# Mutating a minibinder against a Bacillota DUF2007 protein

The starting design was a 63-residue minibinder with three strands and a helix, set against a DUF2007 domain-containing protein from Bacillota.

Target sequence: MNYCEKCSCATEDVRCPLCGTKKLRPVREDDYCFLTECEKSYAAERKRVLAAEGIEAVGVPYGNGFLTQVALPLENERLYVRFPDLERAVGLLKQERNERNDVYLSYVRSRKDDLFVPAKLAKKLCRKLHLAEDELVPFLAREIAASDAVFDGGRIGMEEARMYLCRSERFVVTVNSDTFEVLAVDLRKRPRF

Starting binder: MKKKKRIVKYVYADVEDDDKEEKKVVKKGMVKLLRKYYGLDDDTNIHVDENGGQILVYVIEEE

This is the structural model for those sequences.
């Protein structure tokens, strides 16, 4: 395992994945290693998940991460853990994501009968999917029930309305997380090899 | 005269370790959400930026 002192990044590669340098040394057990970069509220949640499992994560402010020409109220943090904790920390964050997905799946399935589609979008979808008007909502409810993943589509401004993207075998159905208004239905592309 | 620019309307998501095709669907949904929630017309210039798993969709307005 190699270590980039500039980025505090541990890697099996010959180059740092963050800055690309070949100036790497062997990692040491007391090294702090880059885990992830995210917005500070997400970083606080991830620190809680890790702390519950006995892993101390150190957060370092990293600016807004996006835009040098536009001021944003968003602040990024980089999270670091000691090298002995790194592999387990990565695994815990992936496990926590999977557990959140199961919670989201349960939620959208419990709400599938609250679906409604605005009239303009309903006309478009009925034409696209070759469905009668009274068939559309039952069809979308079945697609949501058959979903294998749900993605959080994020926050809007200061007063948040979030969306969920419910992925089934053939479709992604996007709903407002609170009202369950259908915002979009998209056809999935084939997986790439 | 110098005009101030500010972001007034935005959608933010952190999709973590998501693949490129899933990010495209999320970005598309975030644009639709922004337009619908704020009533933006088709002529409104909407910006989409990303940083790793972070996605920001927004409108720049002058004060």

The binder's first strand made backbone hydrogen bonds to the target loop at R155 and G157, and its helix lay across target F151, I156, M163 and V172. Binder D14 and E16 formed salt bridges with target R46, while the other strands rested on target F66 and L67. All structures and binding effects here were computed, with a model scoring each interface, and none was measured.

## The helix and the outer strands

With A13V/V25E/D49H, predicted affinity was far lower than for the start, and the model could not place the binder reliably. Binder V25 had rested on target V172, D49 had met target F66 and L67, and A13 had only grazed the target. A charge against valine is a plausible cost, but the mutations were not tested separately.

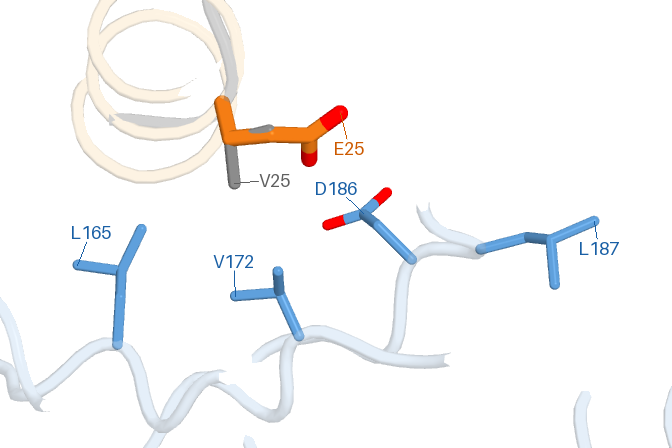
V25E overlaid on the earlier pose near target L165, V172, D186 and L187, with the old side chain gray, the new one orange and target residues blue. Here and below, any dashes link polar atoms that lie close in one sampled model; the text follows the consensus of the predictions, so the two can differ.

L33K was predicted to destabilize the complex, and its placement was uncertain. The binder's leucine had touched target I156 and M163, greasy neighbors that probably offered little to a charged lysine tip.

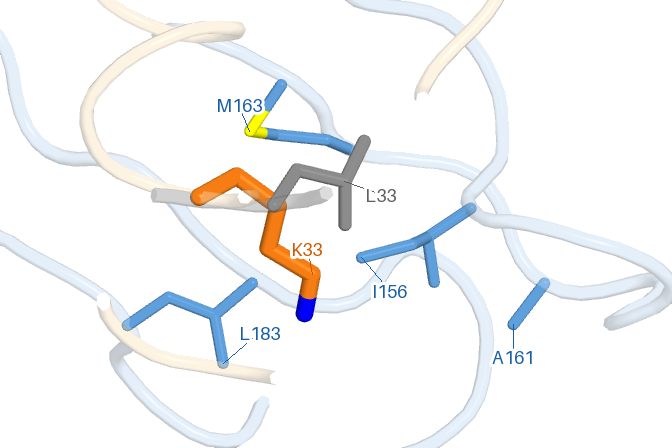
L33K beside target I156, A161, M163 and L183.

Under E22N/N51Y/I55K the modelled interface deteriorated, again without a dependable binding mode. Binder E22 had leaned on target F151, N51 had hydrogen-bonded to target E37, and I55 had no consistent partner. Tyrosine may have fitted the asparagine's polar site poorly, though any of the three could have been responsible.

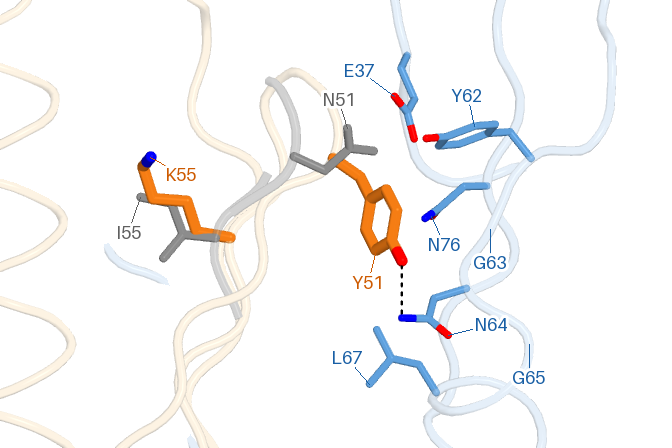
N51Y and I55K with target E37, Y62, N64, L67 and N76.

D17Y/G29M/K36M was inferior by the score and gave no trustworthy pose, so the start remained the current lead. Binder D17 and G29 had only brushed target R97 and M163, respectively, while K36 had lain against target L183. Methionine in place of glycine might have crowded the helix face, but that was not isolated.

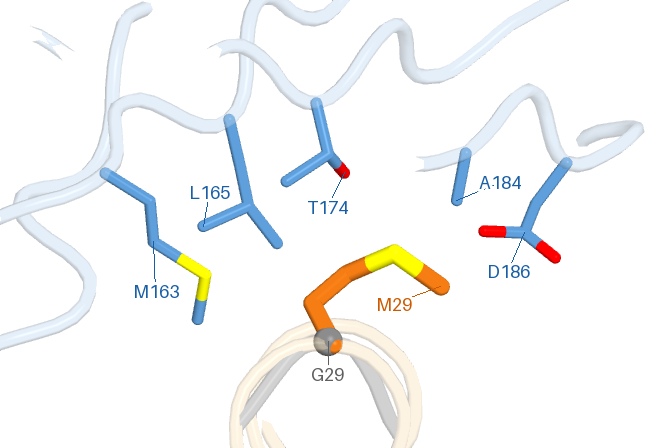
G29M overlaid on the earlier pose, near target M163, L165, T174 and A184.

## The first strand and the loop after it

With Y10I/V11Y/D19W the modelled interface improved, and this variant became the current lead. Binder I10 kept the backbone bond to target G157 and touched target L72. Where V11 had met only target I156, Y11 also covered G154, R155 and A161. Binder D19 had lacked a regular partner, whereas W19 lay on target V150, F151 and L165, a hydrophobic surface suited to a broad indole ring.

The binder also repositioned, losing the salt bridge from its K32 to target D186 and the hydrogen bond from its N51 to target E37. The added aromatic contacts presumably outweighed those losses.

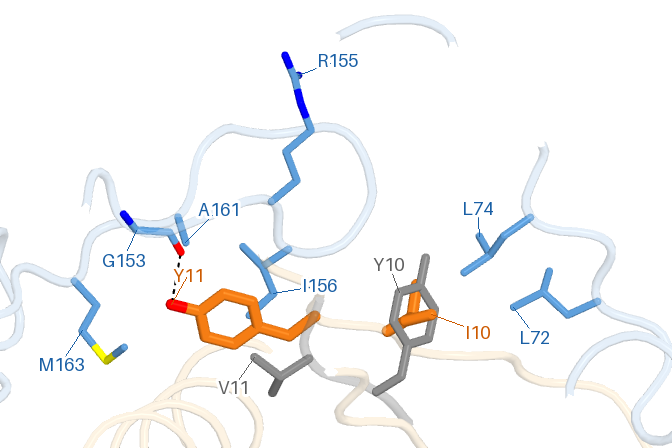
V11Y and Y10I among target L72, L74, R155, I156 and A161.

A13M/D14Y/Y58V was predicted to be harmful. Binder residue 13 moved from target F151 to G153 and G154, Y14 added target E37 to the existing C38 contact, and V58 still touched target F66. Binder Y12 lost its backbone bond to target R155, suggesting that the bulkier side chains disturbed the strand pairing.

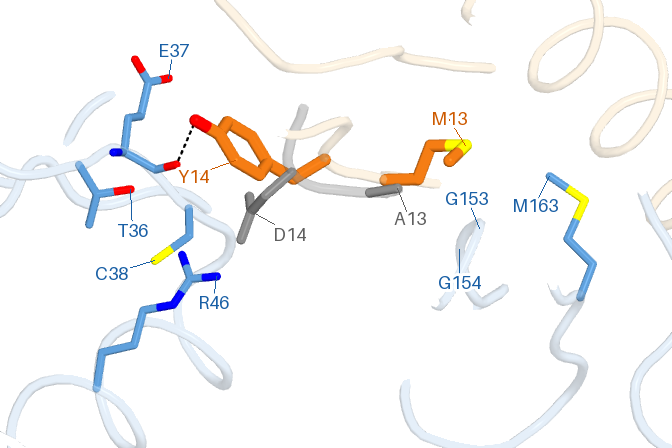
D14Y and A13M near target E37, C38, G153 and G154.

For E16D/Y37L/I60V, predicted affinity was lower. Binder D16 gained a salt bridge to target R97, and position 60 remained unengaged. Binder L37 still touched target I156 but, lacking tyrosine's hydroxyl, lost the hydrogen bond to target E159. That may have cost more than the new bridge supplied.

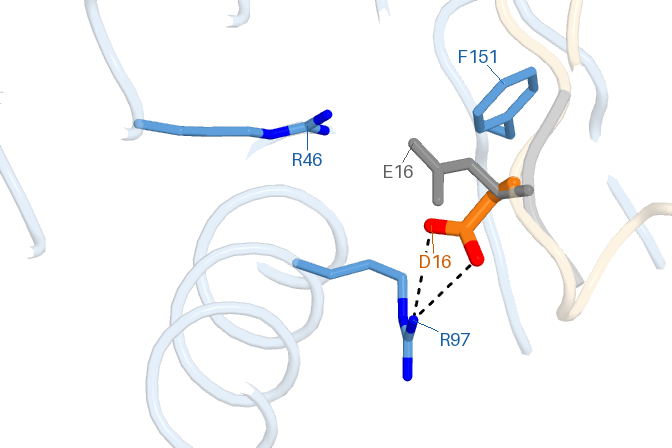
E16D with target R46, R97 and F151.

W19D was predicted to destabilize the complex severely. The aspartate found no lasting partner in place of target V150, F151 and L165. The binder moved, and its Y12 lost the backbone bond to target R155. Since Y10I and V11Y were still present, this isolated the tryptophan as important, probably as an anchor for the pose.

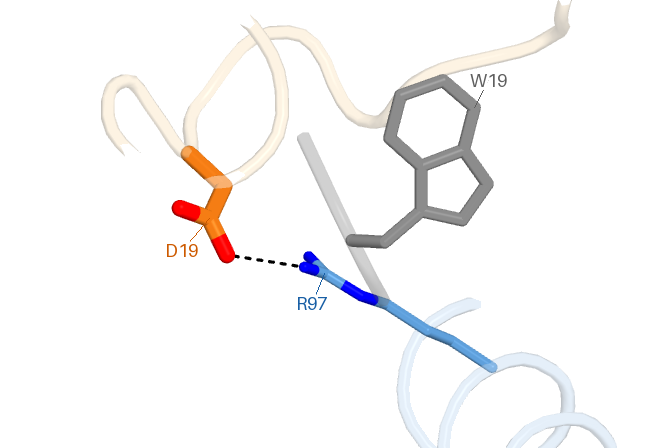
W19D, with the old binder overlaid on the new pose and target R97 drawn.

## The helix beside target A161 and M163

L33H was superior by the score and was carried into the current lead. The binder's leucine had been touching target M163 and L183. Histidine kept M163, added target A161 and hydrogen-bonded to that residue's backbone. A compact, largely neutral ring can pack and satisfy a backbone polar group at once, which may explain why it fared differently from the long, charged lysine.

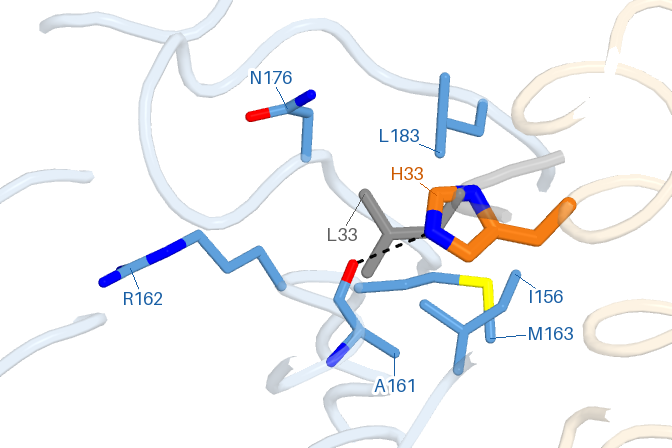
L33H among target I156, A161, M163 and L183.

D17L/E21L/H33L lowered predicted affinity. The previously unengaged binder positions 17 and 21 reached target F151 and K189, respectively, and L33 nestled against target I156, A161, R162 and L183. However, the histidine's hydrogen bond disappeared, and the binder settled differently, losing the bonds from its I10 to target G157 and its Y11 to target G153. Extra hydrophobic contact apparently did not compensate.

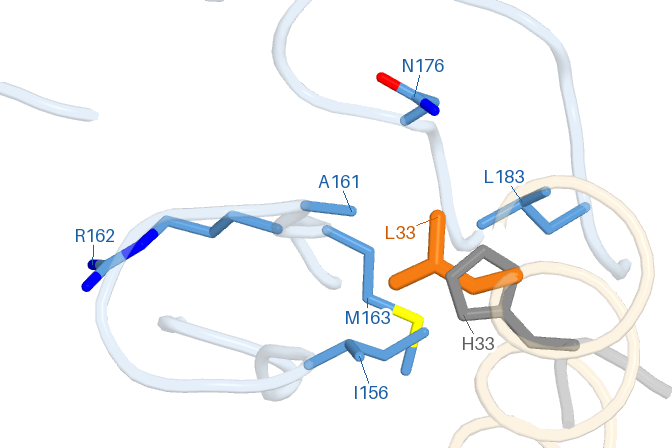
H33L with target I156, A161, R162 and L183.

## The loop, the helix and their neighbors

With W19D/L56M/I60E, the modelled interface deteriorated sharply and no reliable placement emerged. In the current lead, binder W19 had spanned target A149, V150, F151, L165 and R167, L56 had touched target L74, and I60 had been free. Losing the tryptophan could have been enough, so little was learned about the other two mutations.

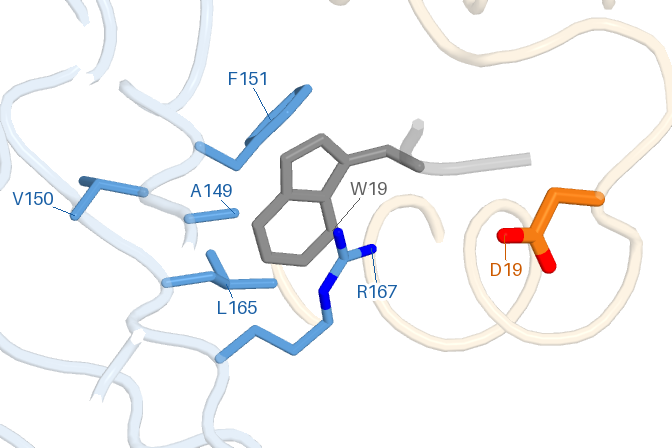
W19D overlaid on the earlier pose, facing target A149, V150, F151, L165 and R167.

M30Q was predicted to be very harmful, leaving the binding mode unresolved. Binder M30 had made only glancing contact with target M163, so the contacts did not explain a loss this large. The methionine may have supported the binder's own core.

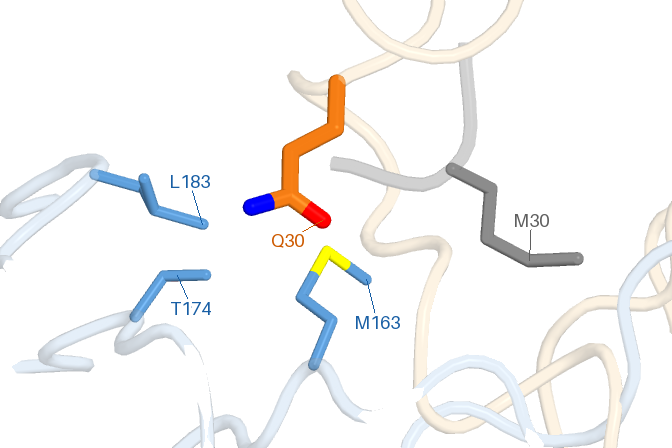
M30Q overlaid on the earlier pose, near target M163, T174 and L183.

Y11L/D14F/W19D was far inferior by the score and could not be positioned with confidence. Binder Y11 had hydrogen-bonded to the backbone of target G153, which a leucine side chain cannot do, while D14 had only skimmed the target around C38. With W19 also stripped from its hydrophobic patch, neither strand mutation could be judged separately.

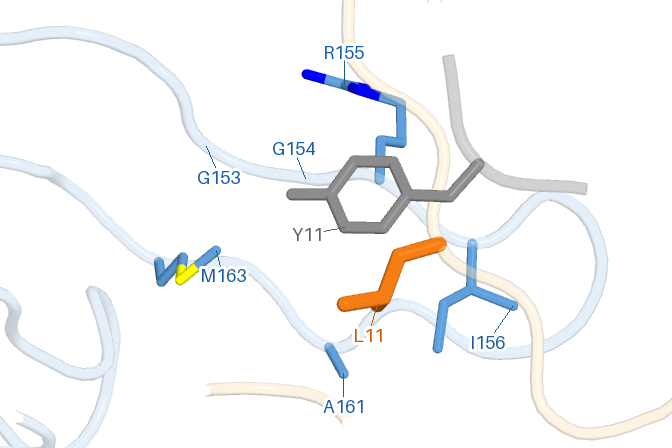
Y11L beside target G153, R155, I156 and A161.

W19D alone, now in the H33 background, gave much lower predicted affinity and no settled pose. Evidently the improved helix contact could not make up for replacing the ring on target F151 and L165 with a small, charged side chain.

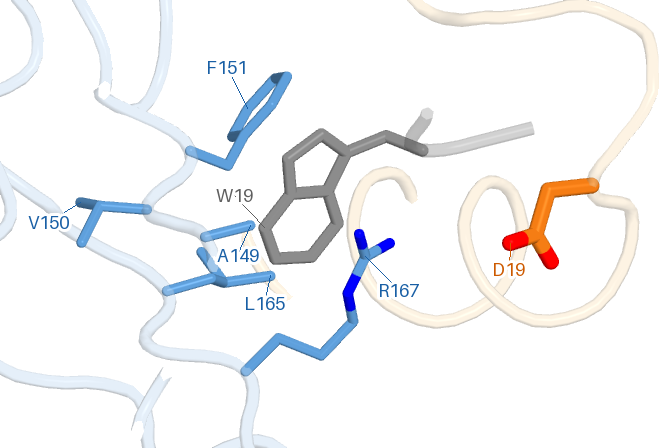
W19D overlaid on the earlier pose, against target V150, F151, L165 and R167.

## The end of the first strand

V15I was predicted to be harmless but no real help, and the current lead stayed as it was. Binder V15 had rested on target F151, which isoleucine only grazed. A salt bridge appeared between binder D18 and target R97, while binder V25 lost touch with target D186, so small changes may have cancelled out.

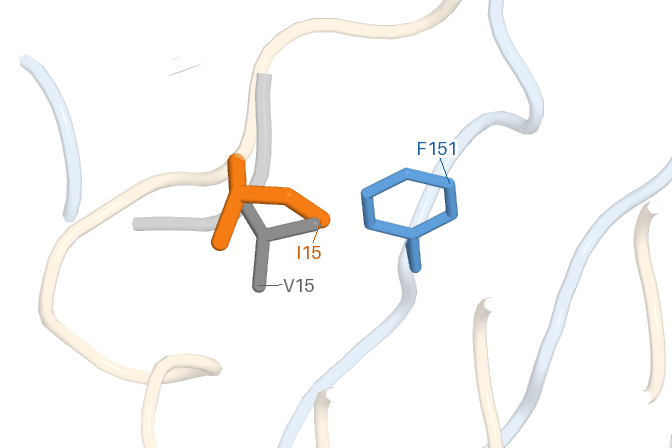
V15I next to target F151.

Y12E/D14H/E21L was predicted to stabilize the complex and became the current lead. Binder E12 gave up tyrosine's contact with target L74 but kept the backbone bond to target R155, adding a salt bridge to that arginine and a hydrogen bond to target N76. Binder H14 also hydrogen-bonded to N76 and sat against target C38, while L21 merely brushed target K189. The polar network was the likeliest source of the gain, though no mutation was isolated.

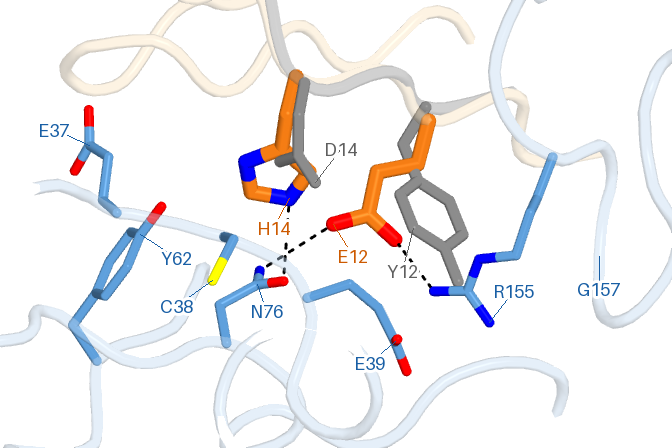
D14H and Y12E with target C38, E39, N76 and R155.

## What the target wants from a binder

The best design overall carried Y10I/V11Y/Y12E/D14H/D19W/E21L/L33H. It was far superior to the start by the score, with a confidently modelled interface, though real binding remained untested.

Final binder: MKKKKRIVKIYEAHVEDDWKLEKKVVKKGMVKHLRKYYGLDDDTNIHVDENGGQILVYVIEEE

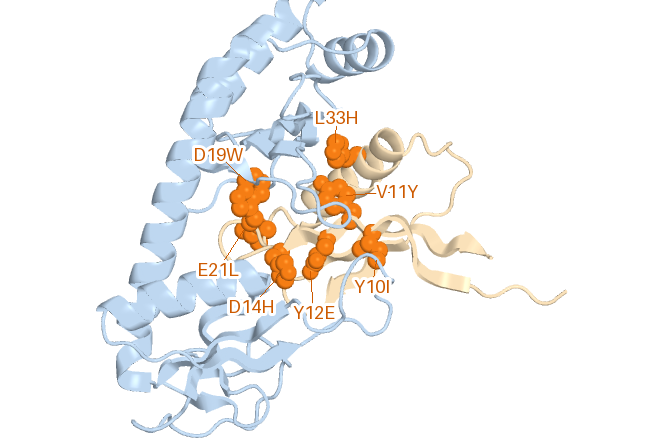
The whole final complex, with the target pale blue, the binder pale orange and side chains that differ from the start as orange spheres.

The predictions most clearly favor a large aromatic, tryptophan, at binder position 19, covering the target patch around V150, F151 and L165. They also favor histidine at binder 33, where it can touch target M163 and bond to the backbone of target A161. Methionine at binder 30 is preferred over glutamine, despite its slight contact.

Along the first strand, the predictions favor intact backbone pairing with target R155 and G157. The supported binder side chains, tested only in combinations, are I10, Y11 across target G153 to I156, and polar E12 and H14 facing target N76, with E12 also pairing with R155. The best design also kept hydrophobic binder V25 on target V172, V26 on target F151, and L34, Y37 and Y38 on target I156. Its acidic loop residues E16, D18 and E22 met the target's arginines.

The predictions argue against aspartate at binder 19, lysine at binder 33 and, more tentatively, added hydrophobic bulk that costs the first strand its backbone hydrogen bonds.